# Changing a nanobody against a DUF5659 domain-containing protein

The target is a DUF5659 domain-containing protein from Spirochaetia: MEERVITTDLYEGAYYLCRGAQLANVAGKKWNGKIACELTFSSPQMAELQISFFKGEALVNLLTFRRMFGQVHALTYKEKRRCQNILKNGGSL

The starting nanobody, numbered sequentially along its chain: QVQLVETGGGLVQPGGSLRLSCTASGFTFDEYTMTWYRQAPGKQRELVAVISSSGSRTNYTDSVRGRFTISRDNTKNMVYLQMNSLKPEDTAVYYCNVRSRVSWGQGTQVTVSS

Backbone model:
């Protein structure tokens, strides 16, 4: 069964992609007058990945990480723009 | 909408025990890892313990390892933190969370003082 983790940290997210997790959702939420993007990742072993990241045991290939970070950053930028347009037009997130 | 309600805090003497509870709603609880955090006065919120979605895997920050036990009941959408051998350094407001920076509960105060 797939296990899920939410994070707003792009470095954490890029690490999960490097380890083969899937990015299941990107959702902008209103927070302190800004938009915070919640990233939801799924993998059979998300708890192990989460623990490795927080213990400082997150080893990755540098070029793979650079590529994964670029992908996460682009997706969060796109989601922030979508949310900004909704708020600009009087909608709710 | 994610909602998290922490209970079970209180005043306890050093060496005592407390059991914290967290009731979660607004998401598919049994698909997510859950985390306890704490925040002492004047300090940043810090991670205390993490538990896998099934409850089979756990980890702890070093200062509480061997003294605190995280558990969950997926039939009740609850997370627990059993705190034994409490020290004054454990004094803090304790929060459970799904790592969403926008959806925090009020927390529960734990005070360890003689």
């Amino acid at each position: 069964m797939e296990e899920r983790v939410i994070t707003t940290d792009l470095y954490e997210g890029a690490y999960y992609l490097c380890r083969g997790a899937q990015l299941a959702n990107v959702a902008g939420k209103k927070w302190n007058g800004k938009i915070a993007c919640e990233l939801t990742f799924s993998s059979p072993q998300m708890a192990e990945l989460q623990i490795s990241f927080f213990k400082g045991e997150a080893l990755v290939n540098l070029l793979t990480f650079r590529r994964m970070f670029g992908q996460v950053h682009a997706l969060t930028y796109k989601e922030k723009r979508r949310c900004q347009n909704i708020l600009k037009n009087g909608g709710s997130l | 909408q994610v909602q998290l309600v922490e209970t079970g805090g209180g005043l306890v003497q050093p060496g005592g025990s407390l059991r914290l509870s967290c009731t979660a709603s607004g998401f598919t609880f049994d698909e997510y890892t859950m985390t306890w955090y704490r925040q002492a006065p004047g300090k940043q919120r810090e991670l205390v313990a993490v538990i896998s979605s099934s409850g089979s895997r756990t980890n702890y920050t070093d200062s509480v390892r061997g003294r605190f036990t995280i558990s969950r009941d997926n039939t009740k959408n609850m997370v627990y933190l059993q705190m034994n051998s409490l020290k004054p350094e454990d004094t803090a407001v304790y929060y459970c969370n799904v790592r969403s920076r926008v959806s925090w509960g009020q927390g529960t105060q734990v005070t360890v003082s003689s």

None of these binders has been made or tested, so all structures and binding effects are predictions.

## V102->T

The nanobody's V102, in CDR3, rests against target W31. What happens with threonine there?

Predicted affinity is essentially unchanged, and the starting design remains the reference for comparison. T102 still touches target W31 and adds a hydrogen bond to target E38, while binder R101 gains one to target T8. Such bonds may only replace those made with water.

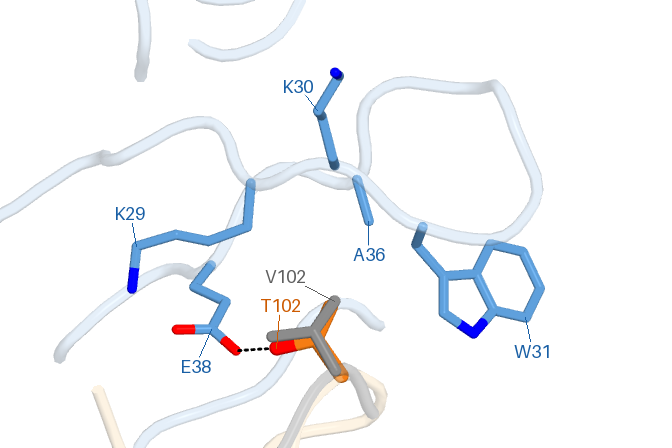
V102->T near target W31 and E38, with the old side chain gray, the new one orange and target residues blue. Each close-up shows one of several predicted models, with close polar atoms joined by dashes; some don't hold up in repeat predictions, and the text doesn't count them.

## E31->D + S53->L

Binder E31 (CDR1) makes a salt bridge and a backbone hydrogen bond with target R4, and binder S53 (CDR2) hydrogen-bonds to target E3. How do a shorter acid and a leucine fare?

Predicted affinity decreases, and no reliable pose emerges. Leucine's side chain cannot hydrogen-bond, which may matter, but the two changes are not separated.

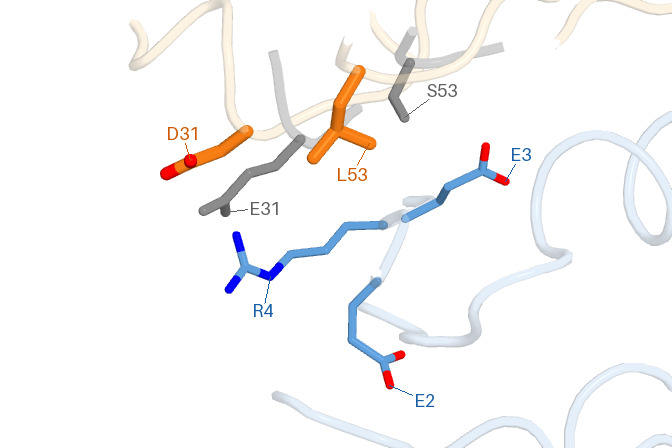
E31->D + S53->L beside target E2, E3 and R4.

## Y32->T + S52->K

Binder Y32 (CDR1) lies against target R4 and I6, while binder S52 (CDR2) grazes target E3 and A47. What follows from shrinking one and lengthening the other?

Predicted affinity decreases sharply, and the nanobody's placement becomes uncertain. Losing the ring or crowding in a lysine could each be responsible.

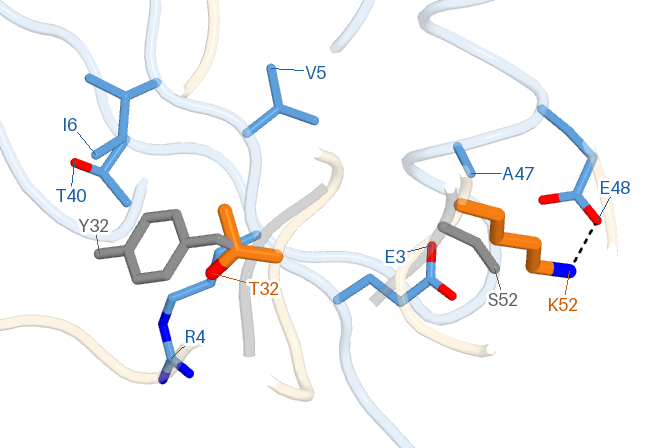
Y32->T + S52->K among target E3, R4, I6 and A47.

## Y32->V

Can valine alone take over from Y32 against target R4 and I6?

The design shows a decrease in predicted affinity and has no dependable pose. Valine is probably too small to cover the surface that the ring does.

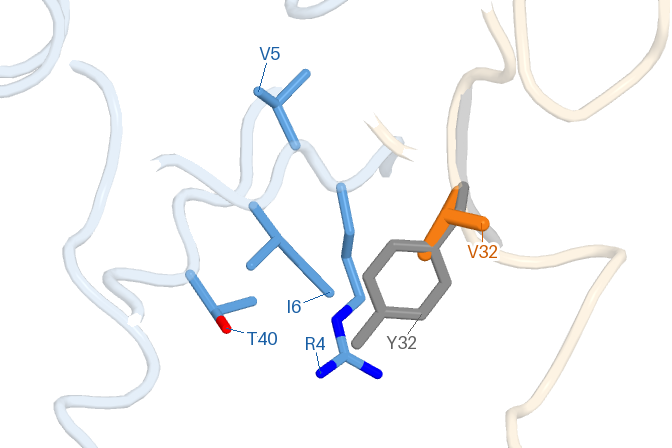
Y32->V near target R4 and I6.

## V50->K + R99->I

Binder V50 (CDR2) touches target I51. Binder R99 (CDR3) forms a salt bridge with target E12 and leans on target F54. What if the first gains a charge and the second loses one?

A large decrease in predicted affinity follows, with no trustworthy pose. Lysine beside the nonpolar target I51 is a plausible cost, though either change may contribute.

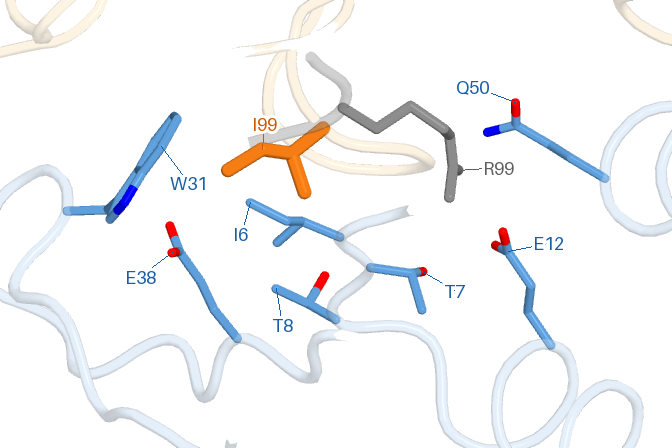
R99->I near target I6, E12 and Q50.

## T33->Y

Binder T33 (CDR1) sits among target E3, V5 and A47, hydrogen-bonding to target Q50 and, backbone to backbone, to target R4. What does tyrosine do here?

Predicted affinity decreases. The pose is uncertain, but this enclosed spot likely lacks room for a ring.

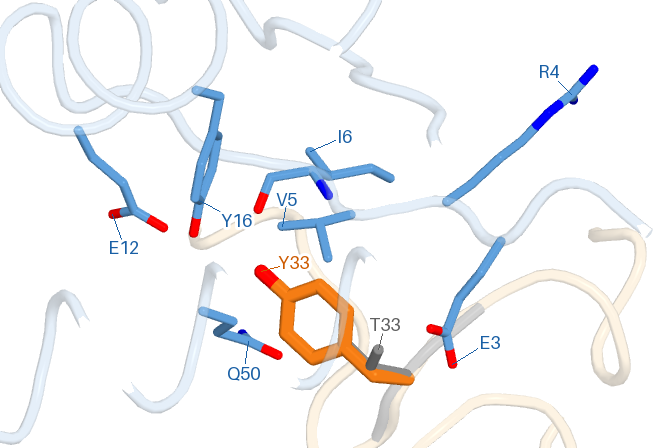
T33->Y, overlaid on the earlier design's pose, near target E3, V5 and Q50.

## T33->V + R101->E

Valine matches the shape of T33 but lacks the hydroxyl for bonding to target Q50. Binder R101, in CDR3 against target T8, reverses its charge. What is the result?

Predicted affinity increases greatly, and this design becomes the reference. V33 gives up the bond to target Q50, keeps its other contacts and adds target M46, while E101 still touches target T8. Valine may suit this largely nonpolar pocket, but the credit cannot be divided between the changes.

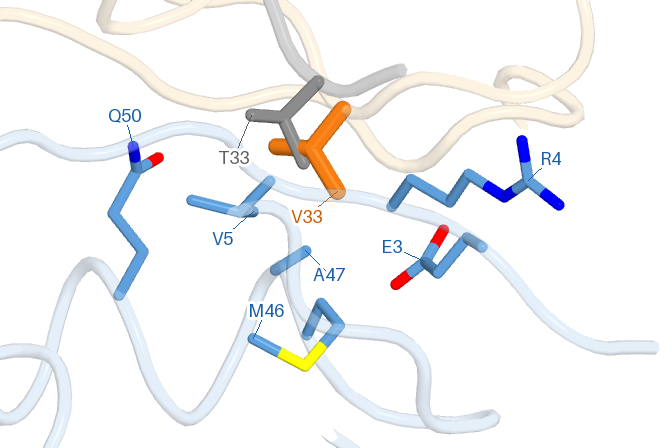
T33->V among target V5, M46, A47 and Q50.

## Y32->M

Does flexible methionine substitute for Y32 on target R4 and I6?

Predicted affinity decreases, although M32 touches both and also target V5. A flat, rigid ring may matter more than reach.

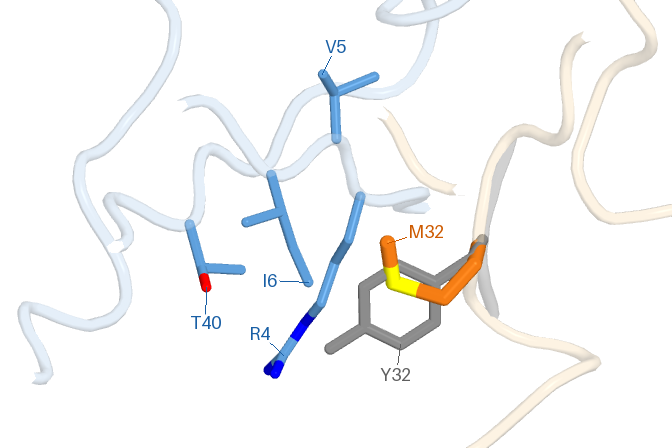
Y32->M beside target R4, V5 and I6.

## R57->I

Binder R57 (CDR2) forms salt bridges with target E3 and E48 and hydrogen-bonds to the backbone of target P44. How does isoleucine compare?

It brings a decrease in predicted affinity. I57 merely rests on target E48, and binder L47 and V50 lose contact with target I51 and A47, respectively. This acidic patch appears to favor a long, positive side chain.

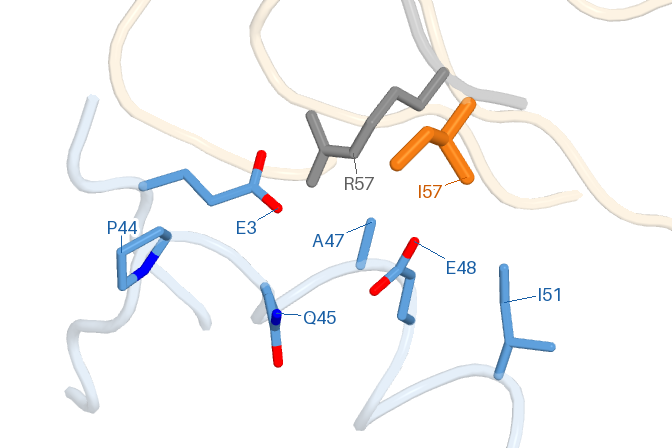
R57->I near target E3, P44 and E48.

## R99->G

In the reference, R99 touches target I6 and F54 and pairs with target E12. What happens when its side chain is removed?

Predicted affinity increases by a wide margin, making this the new reference. G99 only brushes target I6 and T7, and binder E101 leaves target T8, but framework Y37 gains a hydrogen bond to target Q50. Removing bulk or freeing the loop may let the nanobody settle better, outweighing the lost salt bridge.

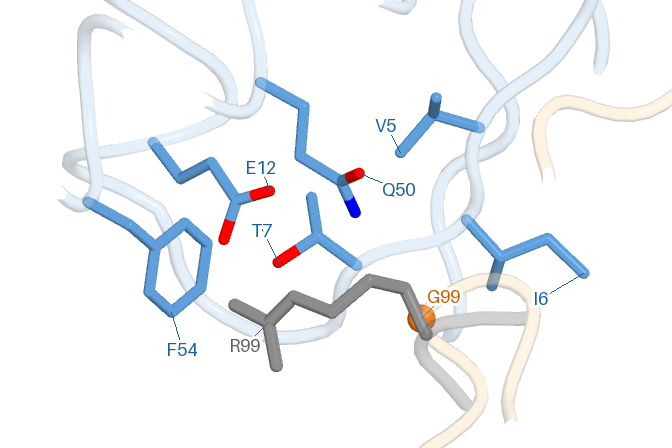
R99->G near target I6, E12, Q50 and F54.

## G99->R + V102->G

G99 hardly meets target I6 and T7, whereas V102 rests on target W31. What if arginine returns and the glycine goes to 102?

Predicted affinity decreases. R99 regains its bridge to target E12, and G102 scarcely reaches target W31. Binder Y37 loses its bond to target Q50, and binder V98 its backbone bond to target I6. This fits arginine getting in the way, though G102 may share the blame.

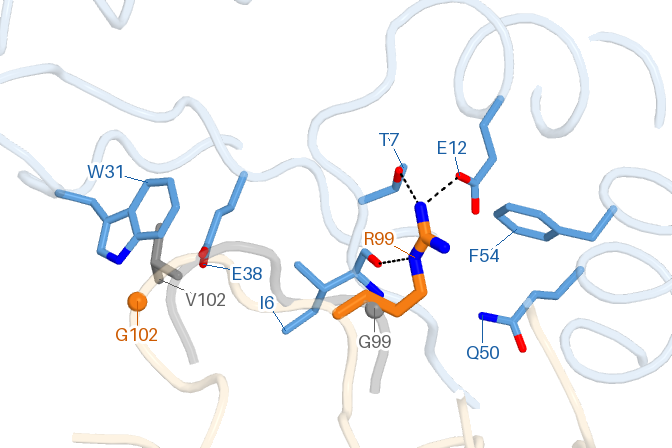
G99->R + V102->G near target I6, E12 and W31.

## V50->I + E101->Y

Binder V50 contacts target A47 and I51, and binder E101 now lies against target W31. How are larger side chains received?

The decrease in predicted affinity is steep. I50 adds contact with target Q50, while Y101 finds no lasting partner. The bonds from binder T35 to target Q50 and from binder V98 to target I6 disappear, suggesting that one or both changes shift the fit.

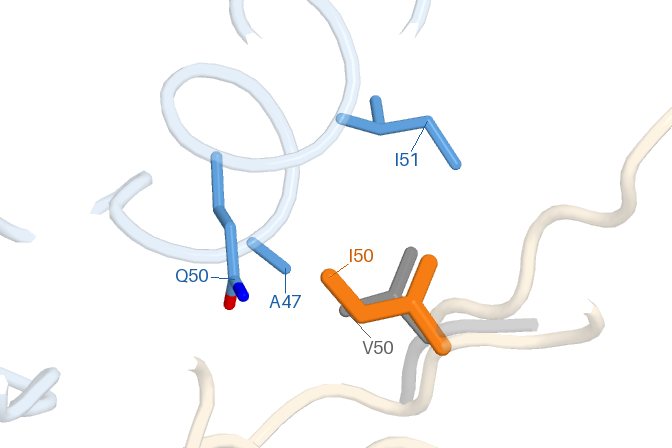
V50->I beside target A47, Q50 and I51.

## R57->H

Can histidine stand in for R57 at target E3, E48 and P44?

Predicted affinity decreases markedly. H57 only skims target E48, and the salt bridges and the bond to target P44 are gone. Shorter and mostly uncharged, histidine probably fails to engage the acids, as with isoleucine.

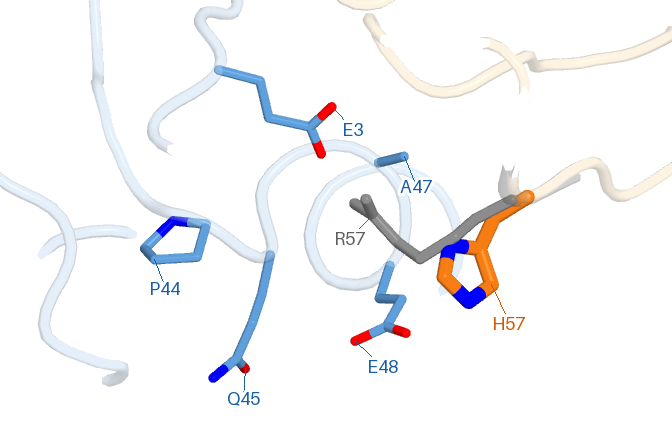
R57->H near target E3, P44 and E48.

## E31->D + Y32->F

Binder E31 pairs with target R4, and binder Y32 covers target R4 and I6. What comes of trimming both?

Predicted affinity holds about level, and the reference is kept. D31 loses the salt bridge but retains the backbone bond, while F32 preserves the ring's contacts and adds target T40. Both the bridge and the hydroxyl seem dispensable, unless the changes offset each other.

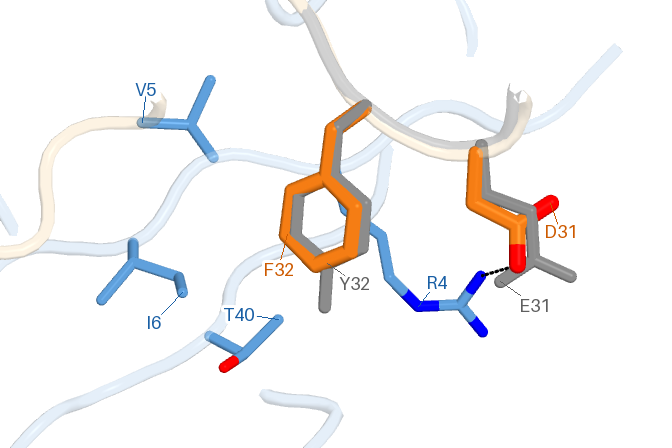
E31->D + Y32->F near target R4, I6 and T40.

## S52->M

Binder S52 makes only glancing contact with target E3 and A47. What does a longer methionine do?

There is a large decrease in predicted affinity. M52 presses on target E3, while binder R57 loses its bridge to that residue and binder V33 loses target M46. The added bulk likely displaces useful neighboring contacts.

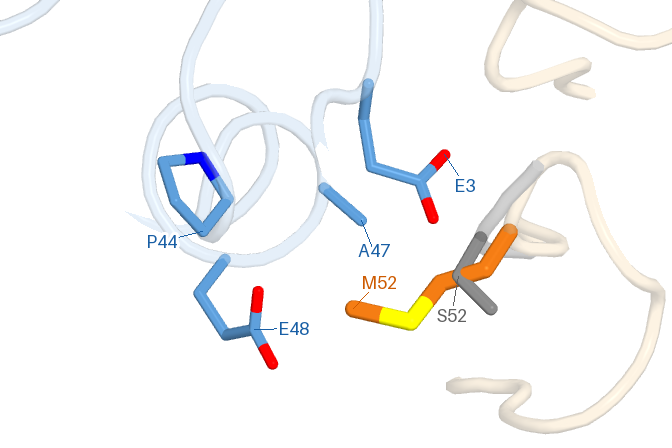
S52->M near target E3 and A47.

## V33->N + V50->Y

Binder V33 nestles among target E3, V5, M46 and A47, and binder V50 meets target A47 and I51. How do asparagine and tyrosine perform?

Predicted affinity decreases heavily. N33 loses target V5, M46 and A47. Y50 gains a hydrogen bond to target E3, but binder Y37 and L47 disengage from target Q50. Polarity at 33, bulk at 50 or both could explain it.

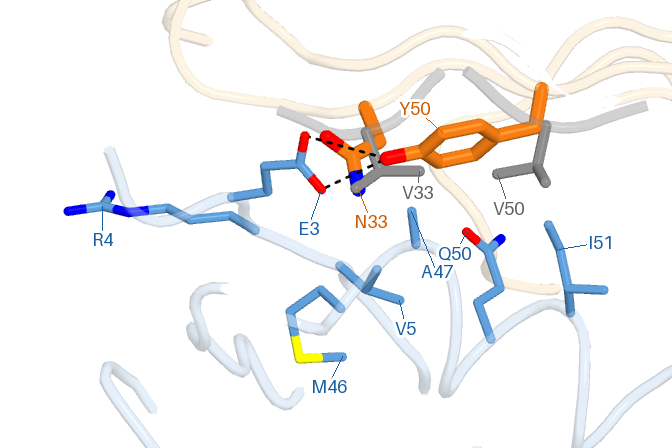
V33->N + V50->Y among target E3, V5, M46, A47 and I51.

## Y32->N

What if a small amide replaces the Y32 ring on target R4 and I6?

Predicted affinity decreases substantially. N32 makes only faint contact with target R4, V5 and I6, and binder Y37 loses its bond to target Q50. As with valine and methionine, the missing ring is the likely cause.

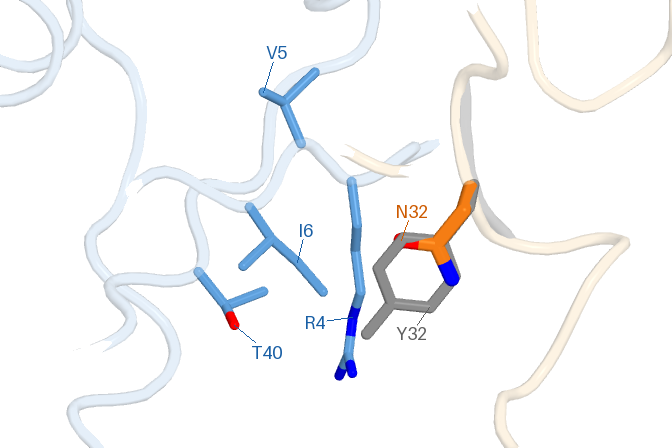
Y32->N near target R4, V5 and I6.

## V33->I + G99->R

V33 sits against target E3, V5, M46 and A47, while G99 just brushes target I6 and T7. What happens when both grow?

The pair causes a large decrease in predicted affinity. I33 loses target M46, both new side chains press on target Q50, and binder Y37 no longer bonds to it. Crowding there may outweigh the restored bridge from R99 to target E12.

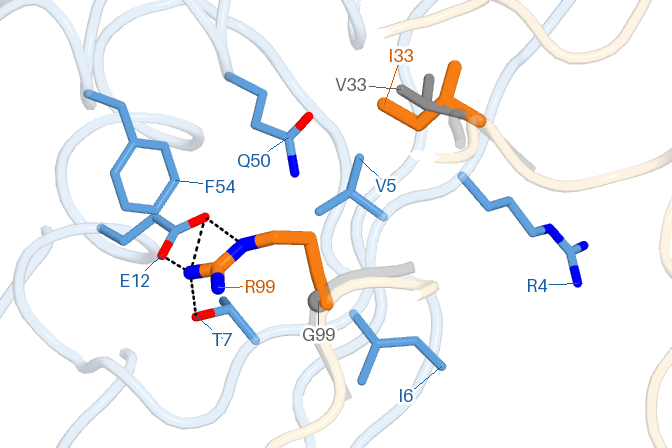
V33->I + G99->R near target V5, E12, Q50 and F54.

## T35->H + V102->M

Binder T35 (CDR1) hydrogen-bonds to target Q50, and binder V102 touches target W31. What do histidine and methionine bring?

Predicted affinity decreases strongly. H35 keeps the bond, and M102 spreads over target K29, W31, A36 and E38. However, binder Y37 and L47 lose target Q50, and binder V98 loses its backbone bond to target I6. Either larger residue may disturb the fit.

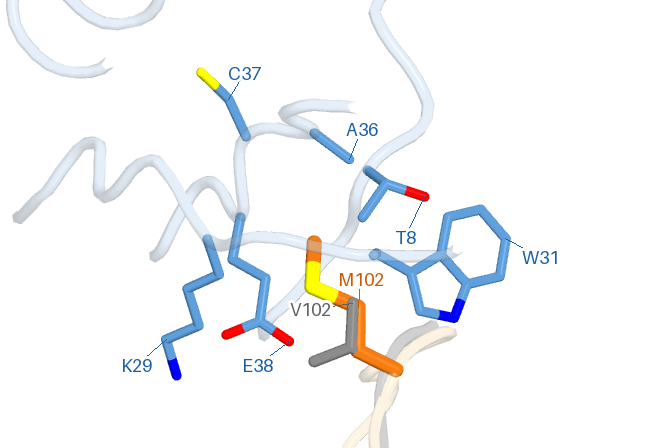
V102->M among target K29, W31, A36 and E38.

## What this target wants from a binder

The best design carries T33->V + R99->G + R101->E, with a confidently modelled interface and much higher predicted affinity than the start: QVQLVETGGGLVQPGGSLRLSCTASGFTFDEYVMTWYRQAPGKQRELVAVISSSGSRTNYTDSVRGRFTISRDNTKNMVYLQMNSLKPEDTAVYYCNVGSEVSWGQGTQVTVSS

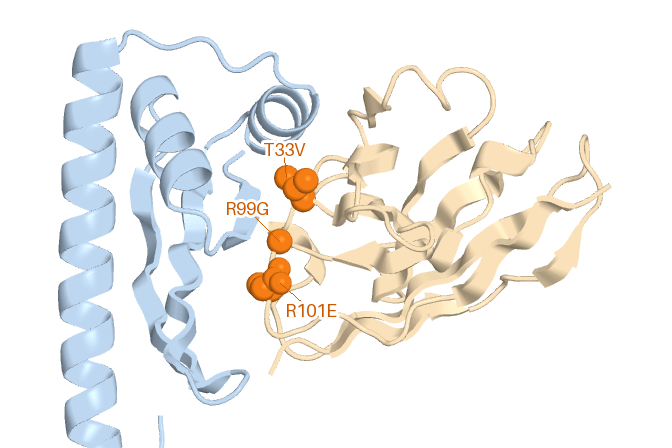
The final complex, with the target pale blue, the binder pale orange and the side chains of T33->V, R99->G and R101->E as orange spheres.

The predictions favor a binder that pairs its backbone with a target strand, through binder positions 31 and 33 at target R4 and binder V98 at target I6. They favor an aromatic ring at binder 32 over target R4 and I6, and arginine at binder 57 for target E3 and E48. Valine at binder 33 fits against target V5, M46 and A47, though its benefit appears only together with E101, which joins binder V102 on target W31.

Glycine is favored at binder 99, apparently letting binder Y37 join T35 in hydrogen-bonding to target Q50. Nearby, binder L47 and V50 cover target I51, and binder S53 bonds to target E3.

The predictions disfavor losing the ring at binder 32 or the arginine at 57, and adding bulk at 33, 52 or 99. Larger residues at binder 35 and 50 also fare poorly, though only in paired changes. On this surface, an extra contact seems worth little if it unsettles the backbone pairing or the bonds around target Q50.